# Reshaping a nanobody against EscA

The EscA surface covered by this nanobody is mostly helical, mixing hydrophobic patches with charged side chains. Structures and effects on binding are a prediction model's presumably reasonable guesses, not measurements.

Target: MTEQDDLATLHGFFNQGGTLQALMNIAPDDLDHVYSYACQLFDAEDYAGAKRFYLLLTRLSHWQYEYWLSLGLCCQRLEEHEQAVSCFGQAGLLRLDDPQPAYLAGLSYRQIGQTALAAKAFSAALKWCAARPQHQAIKEEILRQLTPLTEETHP

Starting nanobody: QVQLVESGGRLVQTGGSLRLSCAASGDISDILIMGWFRQAPGKEREFVAAIFLVPGSTYYADSVAGRFTISRDNAKNTVALQMNSLKPEDTAIYYCAALSLDDDEQLEIYWGQGTQVTVSS

Predicted starting complex, target first:
Amino acid sequence: MTEQDDLATLHGFFNQGGTLQALMNIAPDDLDHVYSYACQLFDAEDYAGAKRFYLLLTRLSHWQYEYWLSLGLCCQRLEEHEQAVSCFGQAGLLRLDDPQPAYLAGLSYRQIGQTALAAKAFSAALKWCAARPQHQAIKEEILRQLTPLTEETHP
Amino acid sequence: QVQLVESGGRLVQTGGSLRLSCAASGDISDILIMGWFRQAPGKEREFVAAIFLVPGSTYYADSVAGRFTISRDNAKNTVALQMNSLKPEDTAIYYCAALSLDDDEQLEIYWGQGTQVTVSS
Repeated sequence: MTEQDDLATLHGFFNQGGTLQALMNIAPDDLDHVYSYACQLFDAEDYAGAKRFYLLLTRLSHWQYEYWLSLGLCCQRLEEHEQAVSCFGQAGLLRLDDPQPAYLAGLSYRQIGQTALAAKAFSAALKWCAARPQHQAIKEEILRQLTPLTEETHP
Repeated sequence: QVQLVESGGRLVQTGGSLRLSCAASGDISDILIMGWFRQAPGKEREFVAAIFLVPGSTYYADSVAGRFTISRDNAKNTVALQMNSLKPEDTAIYYCAALSLDDDEQLEIYWGQGTQVTVSS
């Protein structure tokens, strides 16, 4: 399965993915209207519809943090938590010191009952908050999520 | 599966106009983007124009911007390319393309067979 997926990706690169960037000549700013439309679908709770456009956006522009984060959020709303964590992983690679992708992954792990993985994800998000003042609000939210998990493990 | 059929290619004189049409059939609900590419003899296939079927955003190659217009018929699975102020450099086989998501959430691109446009001096 992994080897087959790699082969499909390589064929897409030669016939679709790599050619797609050249074929479409689309700069990131030119995709703003499509992204805005996907966000309108998300706001209207049409998560399946929004997902289709966020999937397209991640394929057209692989290096956009916001596209991967939004795709992960769509997957969360659709209860597709394994895909959501994968999307948040990609977003985290694009912004290595951002606590938000790890925090969101923690929420997905919690939703599927993976308490140990949720705690690890929230702890990683907490490390990325460090002493940075701009992360104080998310830090408080992470700690709120961690407190019940540590209390369940403290009989 | 998506099938694309182009029509409208023919010989026109420099400065003339031509309208190409592309009809899509099959699993058309999966299509996200339709567009046009062209290939002149001895050259690589190059992008001409594309339209996101929703919300309707359009994109053009620099070489055709201001002269060509892509549009879709909202009641039909058809996109059109209106080509104005044609130049001999526009001579090519024009291919319709459609970009869709398959069952495994992978992007697939489908091509038509092409329609010849020849612009004479």

Numbering is sequential along each chain, not by antibody convention. Replacements are in the nanobody, and the residues they contact are EscA's. Each round builds on the current lead, initially the starting design.

## Round 1: Ile31 to Met

Problem: Ile31 in CDR1 has no steady contact. Does Met strengthen, weaken or preserve binding?

Solution: It weakens it, by this estimate. Met finds no partner either, but the pose shifts, losing contacts with EscA's Leu23 and Tyr37. The effect seems indirect.

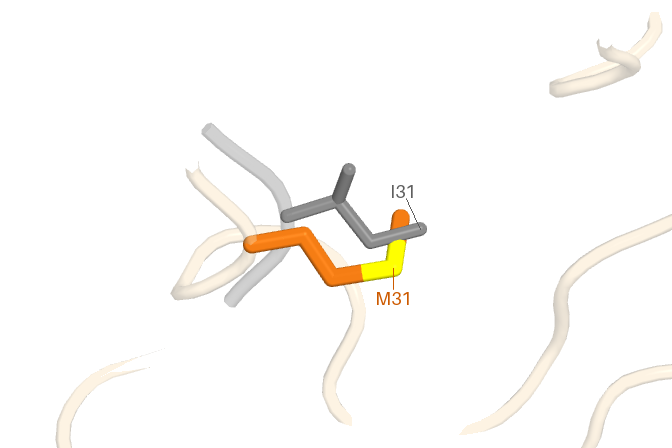
Ile31 to Met, with no target residue near enough to draw; close-ups show old side chains gray, new ones orange and EscA's blue. Only one of the repeated predictions is pictured each time, with dashes for its possible hydrogen bonds; only those that persist from model to model count as bonds in the text.

## Round 2: Leu101 to Phe, Leu107 to Thr

Problem: In CDR3, Leu101 touches EscA's Arg52, and Leu107 its Leu56 and Arg59. Predict how these replacements affect complex formation.

Solution: It is predicted to be disfavoured. Phe101 reaches EscA's Leu55, Leu56 and Arg59, but Thr107 only grazes Arg59, perhaps being too short and polar.

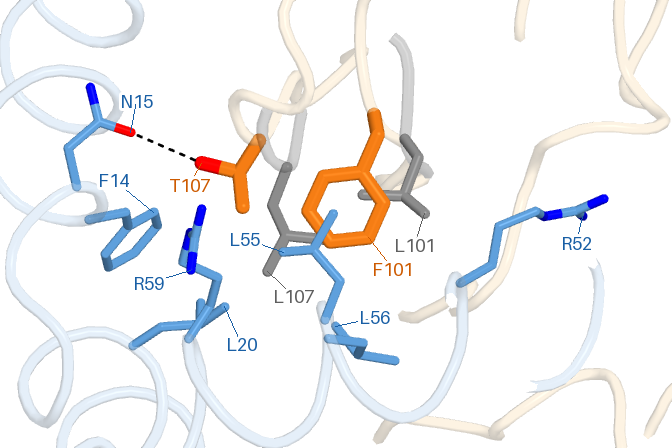
Leu101 to Phe and Leu107 to Thr, near EscA's Leu55, Leu56 and Arg59.

## Round 3: Phe52 to Leu

Problem: Phe52 in CDR2 rests against EscA's Val34, Leu56 and Leu60. Does Leu make a better binder?

Solution: No, a poorer one is predicted. Leu merely brushes Val34 and the pose shifts, suggesting that this hydrophobic patch needs a larger side chain.

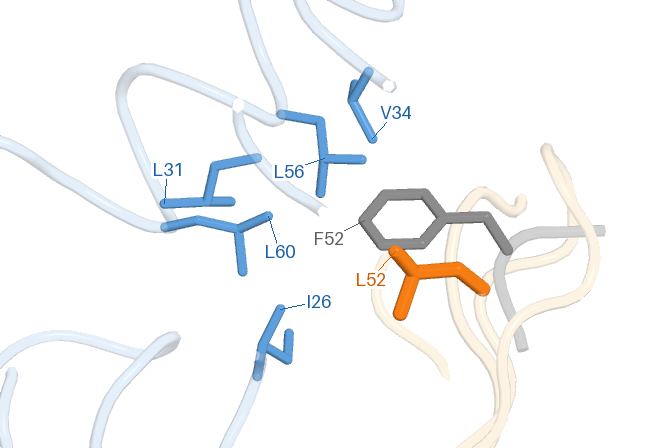
Phe52 to Leu, near EscA's Val34, Leu56 and Leu60.

## Round 4: Leu32 to Phe, Phe52 to Trp, Pro55 to Leu

Problem: Leu32 touches EscA's Leu56, Phe52 the Val34 patch, and Pro55 its Tyr37. Do these replacements enhance affinity?

Solution: Yes, predicted affinity rises greatly, making this the current lead. Phe32 meets EscA's Arg52, Phe53 and Leu56; Trp52 spans Ile26, Asp30, Val34 and Leu56; the nanobody's Leu55 reaches Asp30, His33 and Val34. Larger side chains probably fill the interface better, though their contributions cannot be separated.

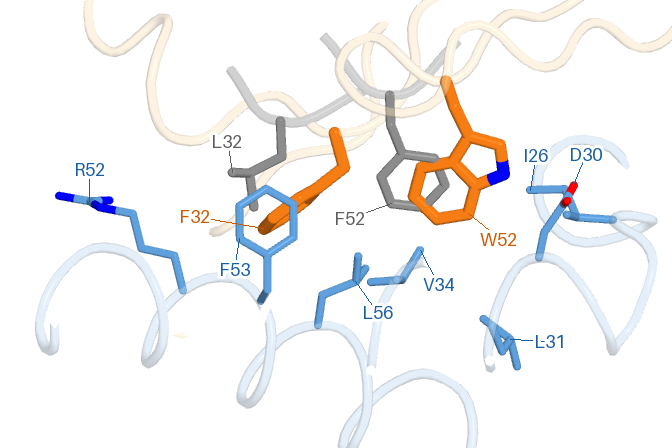
Leu32 to Phe and Phe52 to Trp, near EscA's Ile26, Val34, Phe53 and Leu56.

## Round 5: Ser29 to Glu, Ser57 to Lys

Problem: Ser29 grazes EscA's Arg52, and Ser57 its Asp30. Would these replacements make binding worse or better?

Solution: Better, in the model, and both carry forward. Glu29 forms a salt bridge with Arg52, and Lys57 with EscA's Asp30. Complementary charge plausibly explains their joint gain.

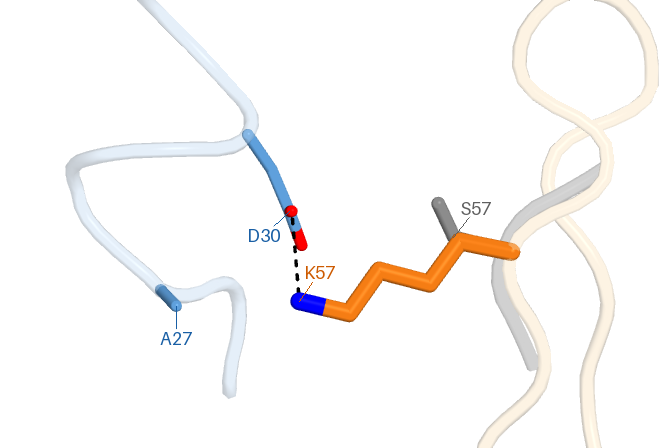
Ser57 to Lys, near EscA's Ala27 and Asp30.

## Round 6: Trp52 to Ile, Leu107 to Trp

Problem: Trp52 covers the Val34 patch, while Leu107 touches EscA's Phe13, Leu56, Arg59 and Leu60. Is binding strengthened, weakened or preserved?

Solution: Greatly weakened, by this estimate. Ile52 keeps only Ile26, Trp107 loses Phe13 and Leu60, and the shifted pose puts the nanobody's Glu105 near EscA's like-charged Glu80. Both replacements may fit poorly.

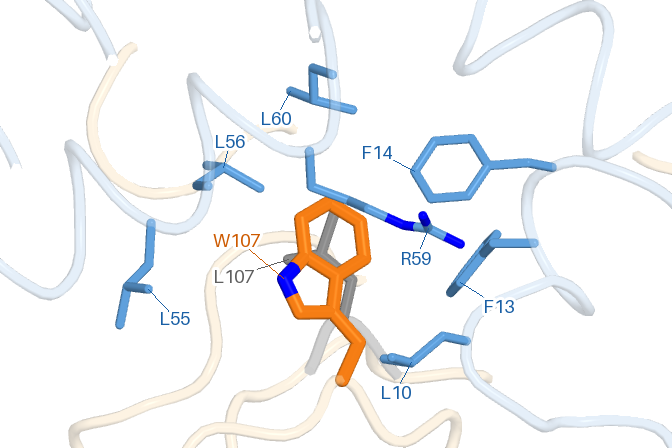
Leu107 to Trp, near EscA's Phe13, Leu56, Arg59 and Leu60.

## Round 7: Tyr59 to His

Problem: Tyr59 in CDR2 hydrogen-bonds to EscA's Asp30. Predict the effect of His on complex formation.

Solution: It is predicted to be favoured, so His59 joins the current lead. It keeps the hydrogen bond and lies against EscA's Asn25 and Asp30. The nanobody's Ile33, Phe37 and Phe47 gain contact with Met24, although Glu29 loses its salt bridge. The smaller ring may allow closer seating.

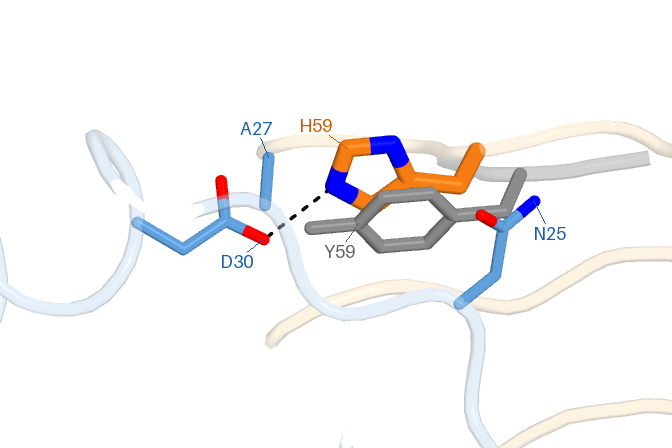
Tyr59 to His, near EscA's Asn25, Ala27 and Asp30.

## Round 8: Phe32 to His

Problem: Phe32 sits against EscA's Arg52, Phe53 and Leu56. Does His make a better binder?

Solution: No, they are predicted to be on par, and Phe stays. His keeps those contacts and hydrogen-bonds to Arg52's backbone, suggesting that either flat ring suffices.

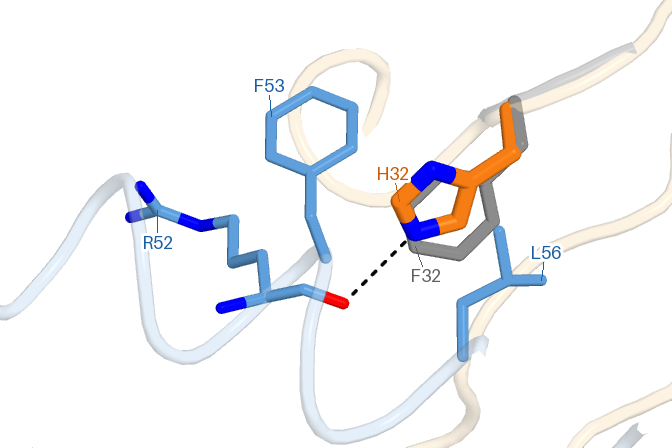
Phe32 to His, near EscA's Arg52, Phe53 and Leu56.

## Round 9: Asp30 to Glu, Leu107 to Phe

Problem: The nanobody's Asp30 forms a salt bridge with EscA's Arg52; Leu107 now touches Leu20, Leu56, Arg59 and Leu60. Do these replacements enhance affinity?

Solution: No, predicted affinity is diminished. Glu30 keeps the bridge, while Phe107 trades Leu20 and Leu60 for EscA's Leu55. The ring's fit is the likelier cause.

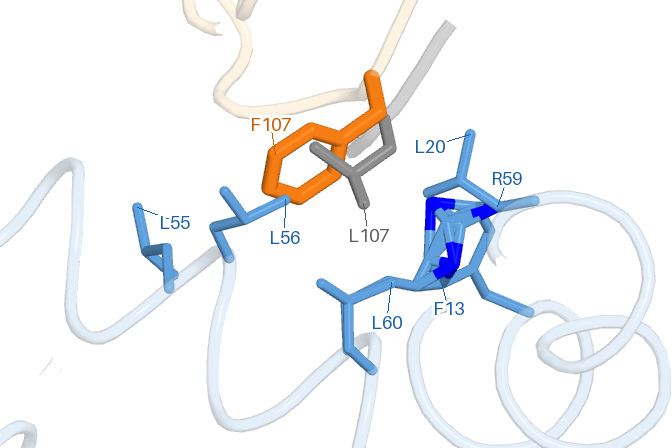
Leu107 to Phe, near EscA's Leu20, Leu55, Leu56, Arg59 and Leu60.

## Round 10: Leu55 to Ile, Glu105 to Trp

Problem: The nanobody's Leu55 touches EscA's His33. Glu105 in CDR3 pairs with Lys51, touches EscA's Leu55, and hydrogen-bonds to Gln83 and, through a backbone bond, Arg59. Would binding become worse or better?

Solution: Worse, in the model. Ile55 makes only glancing contacts, and Trp105 loses Lys51 and Gln83. Loose packing or bulk at a polar site could be responsible.

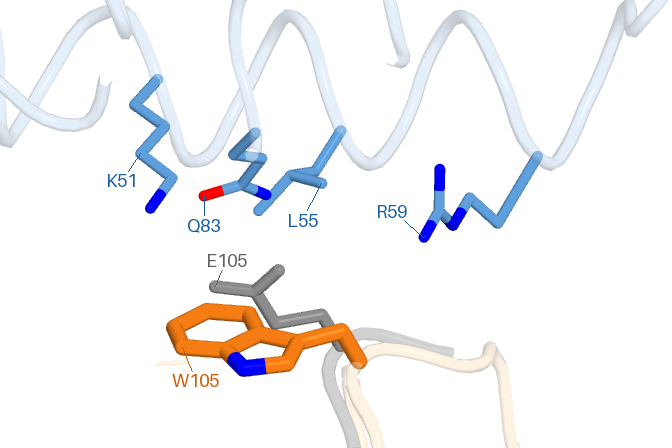
Glu105 to Trp, near EscA's Lys51, Arg59 and Gln83.

## Round 11: Phe32 to Asn, Leu101 to Gly, Glu105 to Arg

Problem: Phe32 and Leu101 both touch EscA's Arg52, Leu101 also meets its Leu55, and Glu105 pairs with Lys51. Is binding strengthened, weakened or preserved?

Solution: Greatly weakened, by this estimate. Asn32 keeps only Leu56, Gly101 makes almost no contact, and Arg105 retains just the backbone bond to Arg59. Lost packing and a positive charge near Lys51 may both contribute.

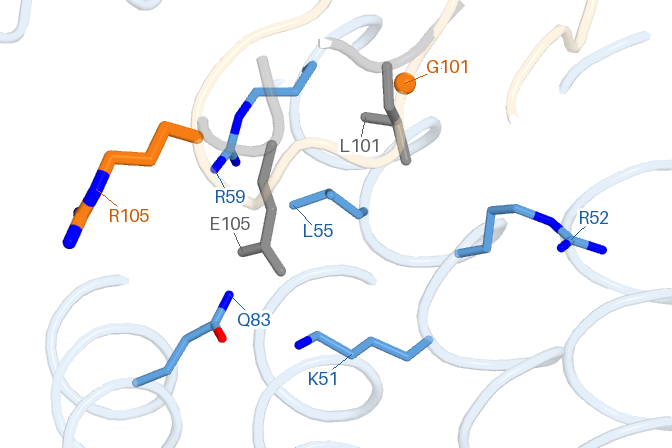
Leu101 to Gly and Glu105 to Arg, near EscA's Lys51, Arg52 and Leu55.

## Round 12: Leu101 to Trp, Glu105 to Ser

Problem: Leu101 touches EscA's Arg52 and Leu55, while Glu105 engages Lys51 and Gln83. Predict the effect on complex formation.

Solution: It is predicted to be disfavoured. Trp101 trades Arg52 for Leu56 and Arg59, and Ser105 keeps only the backbone bond. The added bulk apparently does not offset these losses.

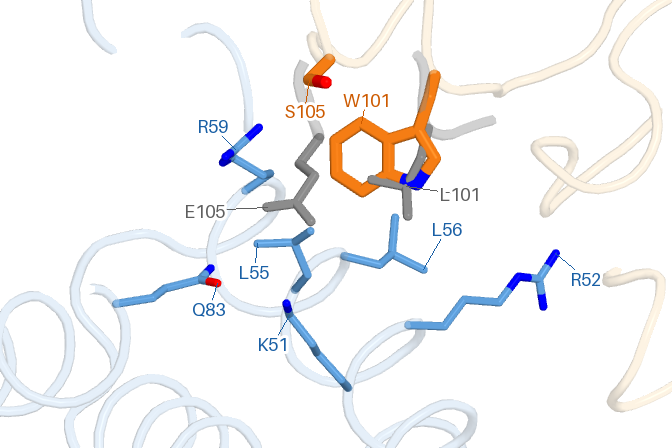
Leu101 to Trp and Glu105 to Ser, near EscA's Lys51, Arg52, Leu56 and Arg59.

## Round 13: Leu55 to Asn, Glu105 to Asp

Problem: The nanobody's Leu55 touches EscA's His33, and Glu105 reaches Lys51 and Gln83. Do these replacements make a better binder?

Solution: No, the prediction puts them on par, and the current lead stands. Asn55 only skims His33; Asp105 loses Lys51 and Gln83 but keeps EscA's Leu55 and Arg59. Negative charge here may matter more than the salt bridge itself.

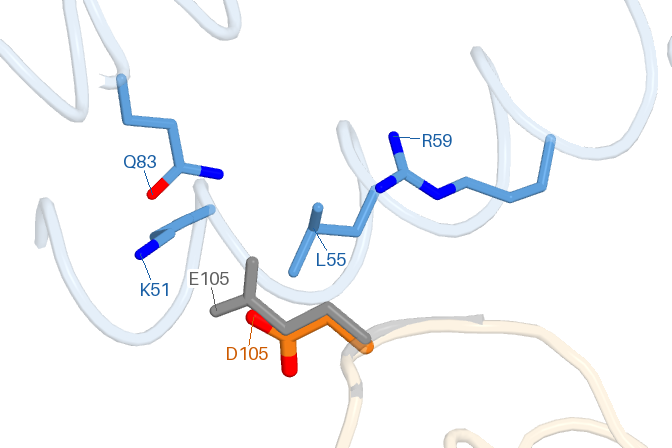
Glu105 to Asp, near EscA's Lys51, Leu55, Arg59 and Gln83.

## Round 14: Ala50 to Glu, Lys57 to Met, Leu107 to Asp

Problem: Ala50 grazes EscA's Met24, Lys57 pairs with its Asp29 and Asp30, and Leu107 sits among its leucines. Is affinity enhanced?

Solution: No, predicted affinity is diminished. Glu50 approaches EscA's like-charged Asp30, Met57 cannot form salt bridges, and Asp107 has no steady contact. Any of these could contribute.

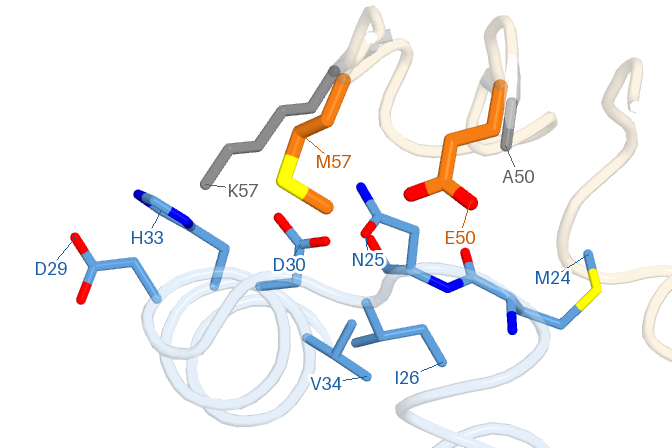
Ala50 to Glu and Lys57 to Met, near EscA's Asp29, Asp30 and His33.

## Round 15: Asp30 to Gly, Phe32 to Leu, Leu107 to His

Problem: The nanobody's Asp30 and Phe32 engage EscA's Arg52, and Leu107 touches Leu20, Leu56, Arg59 and Leu60. Would binding become worse or better?

Solution: Far worse, in the model. The nanobody cannot be placed reliably, so contacts offer no explanation.

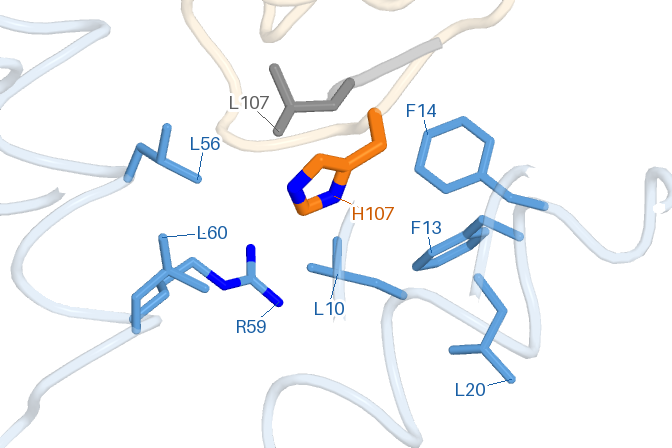
Leu107 to His, near EscA's Leu20, Leu56, Arg59 and Leu60.

## What EscA wants from a binder

The best design comes from round 7 and carries Glu29, Phe32, Trp52, Leu55, Lys57 and His59. Its interface is confidently modelled, and its predicted binding far exceeds the starting design's.

Final nanobody: QVQLVESGGRLVQTGGSLRLSCAASGDIEDIFIMGWFRQAPGKEREFVAAIWLVLGKTHYADSVAGRFTISRDNAKNTVALQMNSLKPEDTAIYYCAALSLDDDEQLEIYWGQGTQVTVSS

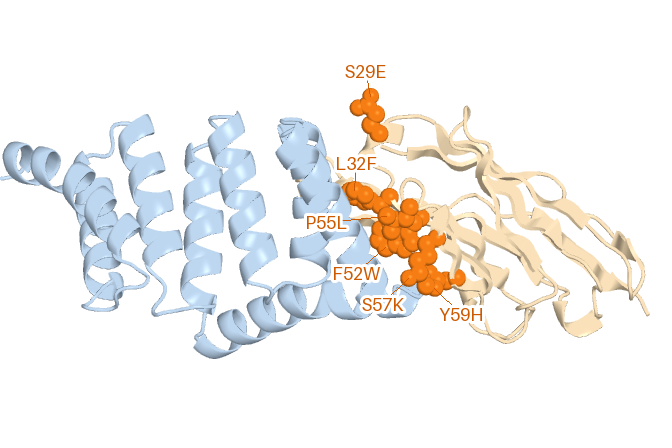
The final complex, with EscA pale blue, the nanobody pale orange and changed side chains as orange spheres.

The predictions favor a large aromatic at nanobody position 52, over EscA's Val34 and Leu56, and a flat ring, Phe or His, at 32. They favor Lys57 and His59 facing EscA's acidic Asp29 and Asp30, and acidic residues at nanobody positions 30 and 105, toward Arg52 and Lys51. The nanobody's Ile33, Phe37, Phe47 and Ile109 supply hydrophobic cover around EscA's Met24.

Leucine is favored at 101 and 107, although alternatives appear only alongside other replacements. The predictions argue against shrinking position 52, placing Met at 31, and, more tentatively, adding negative charge beside EscA's Asp30 or removing it from nanobody position 105.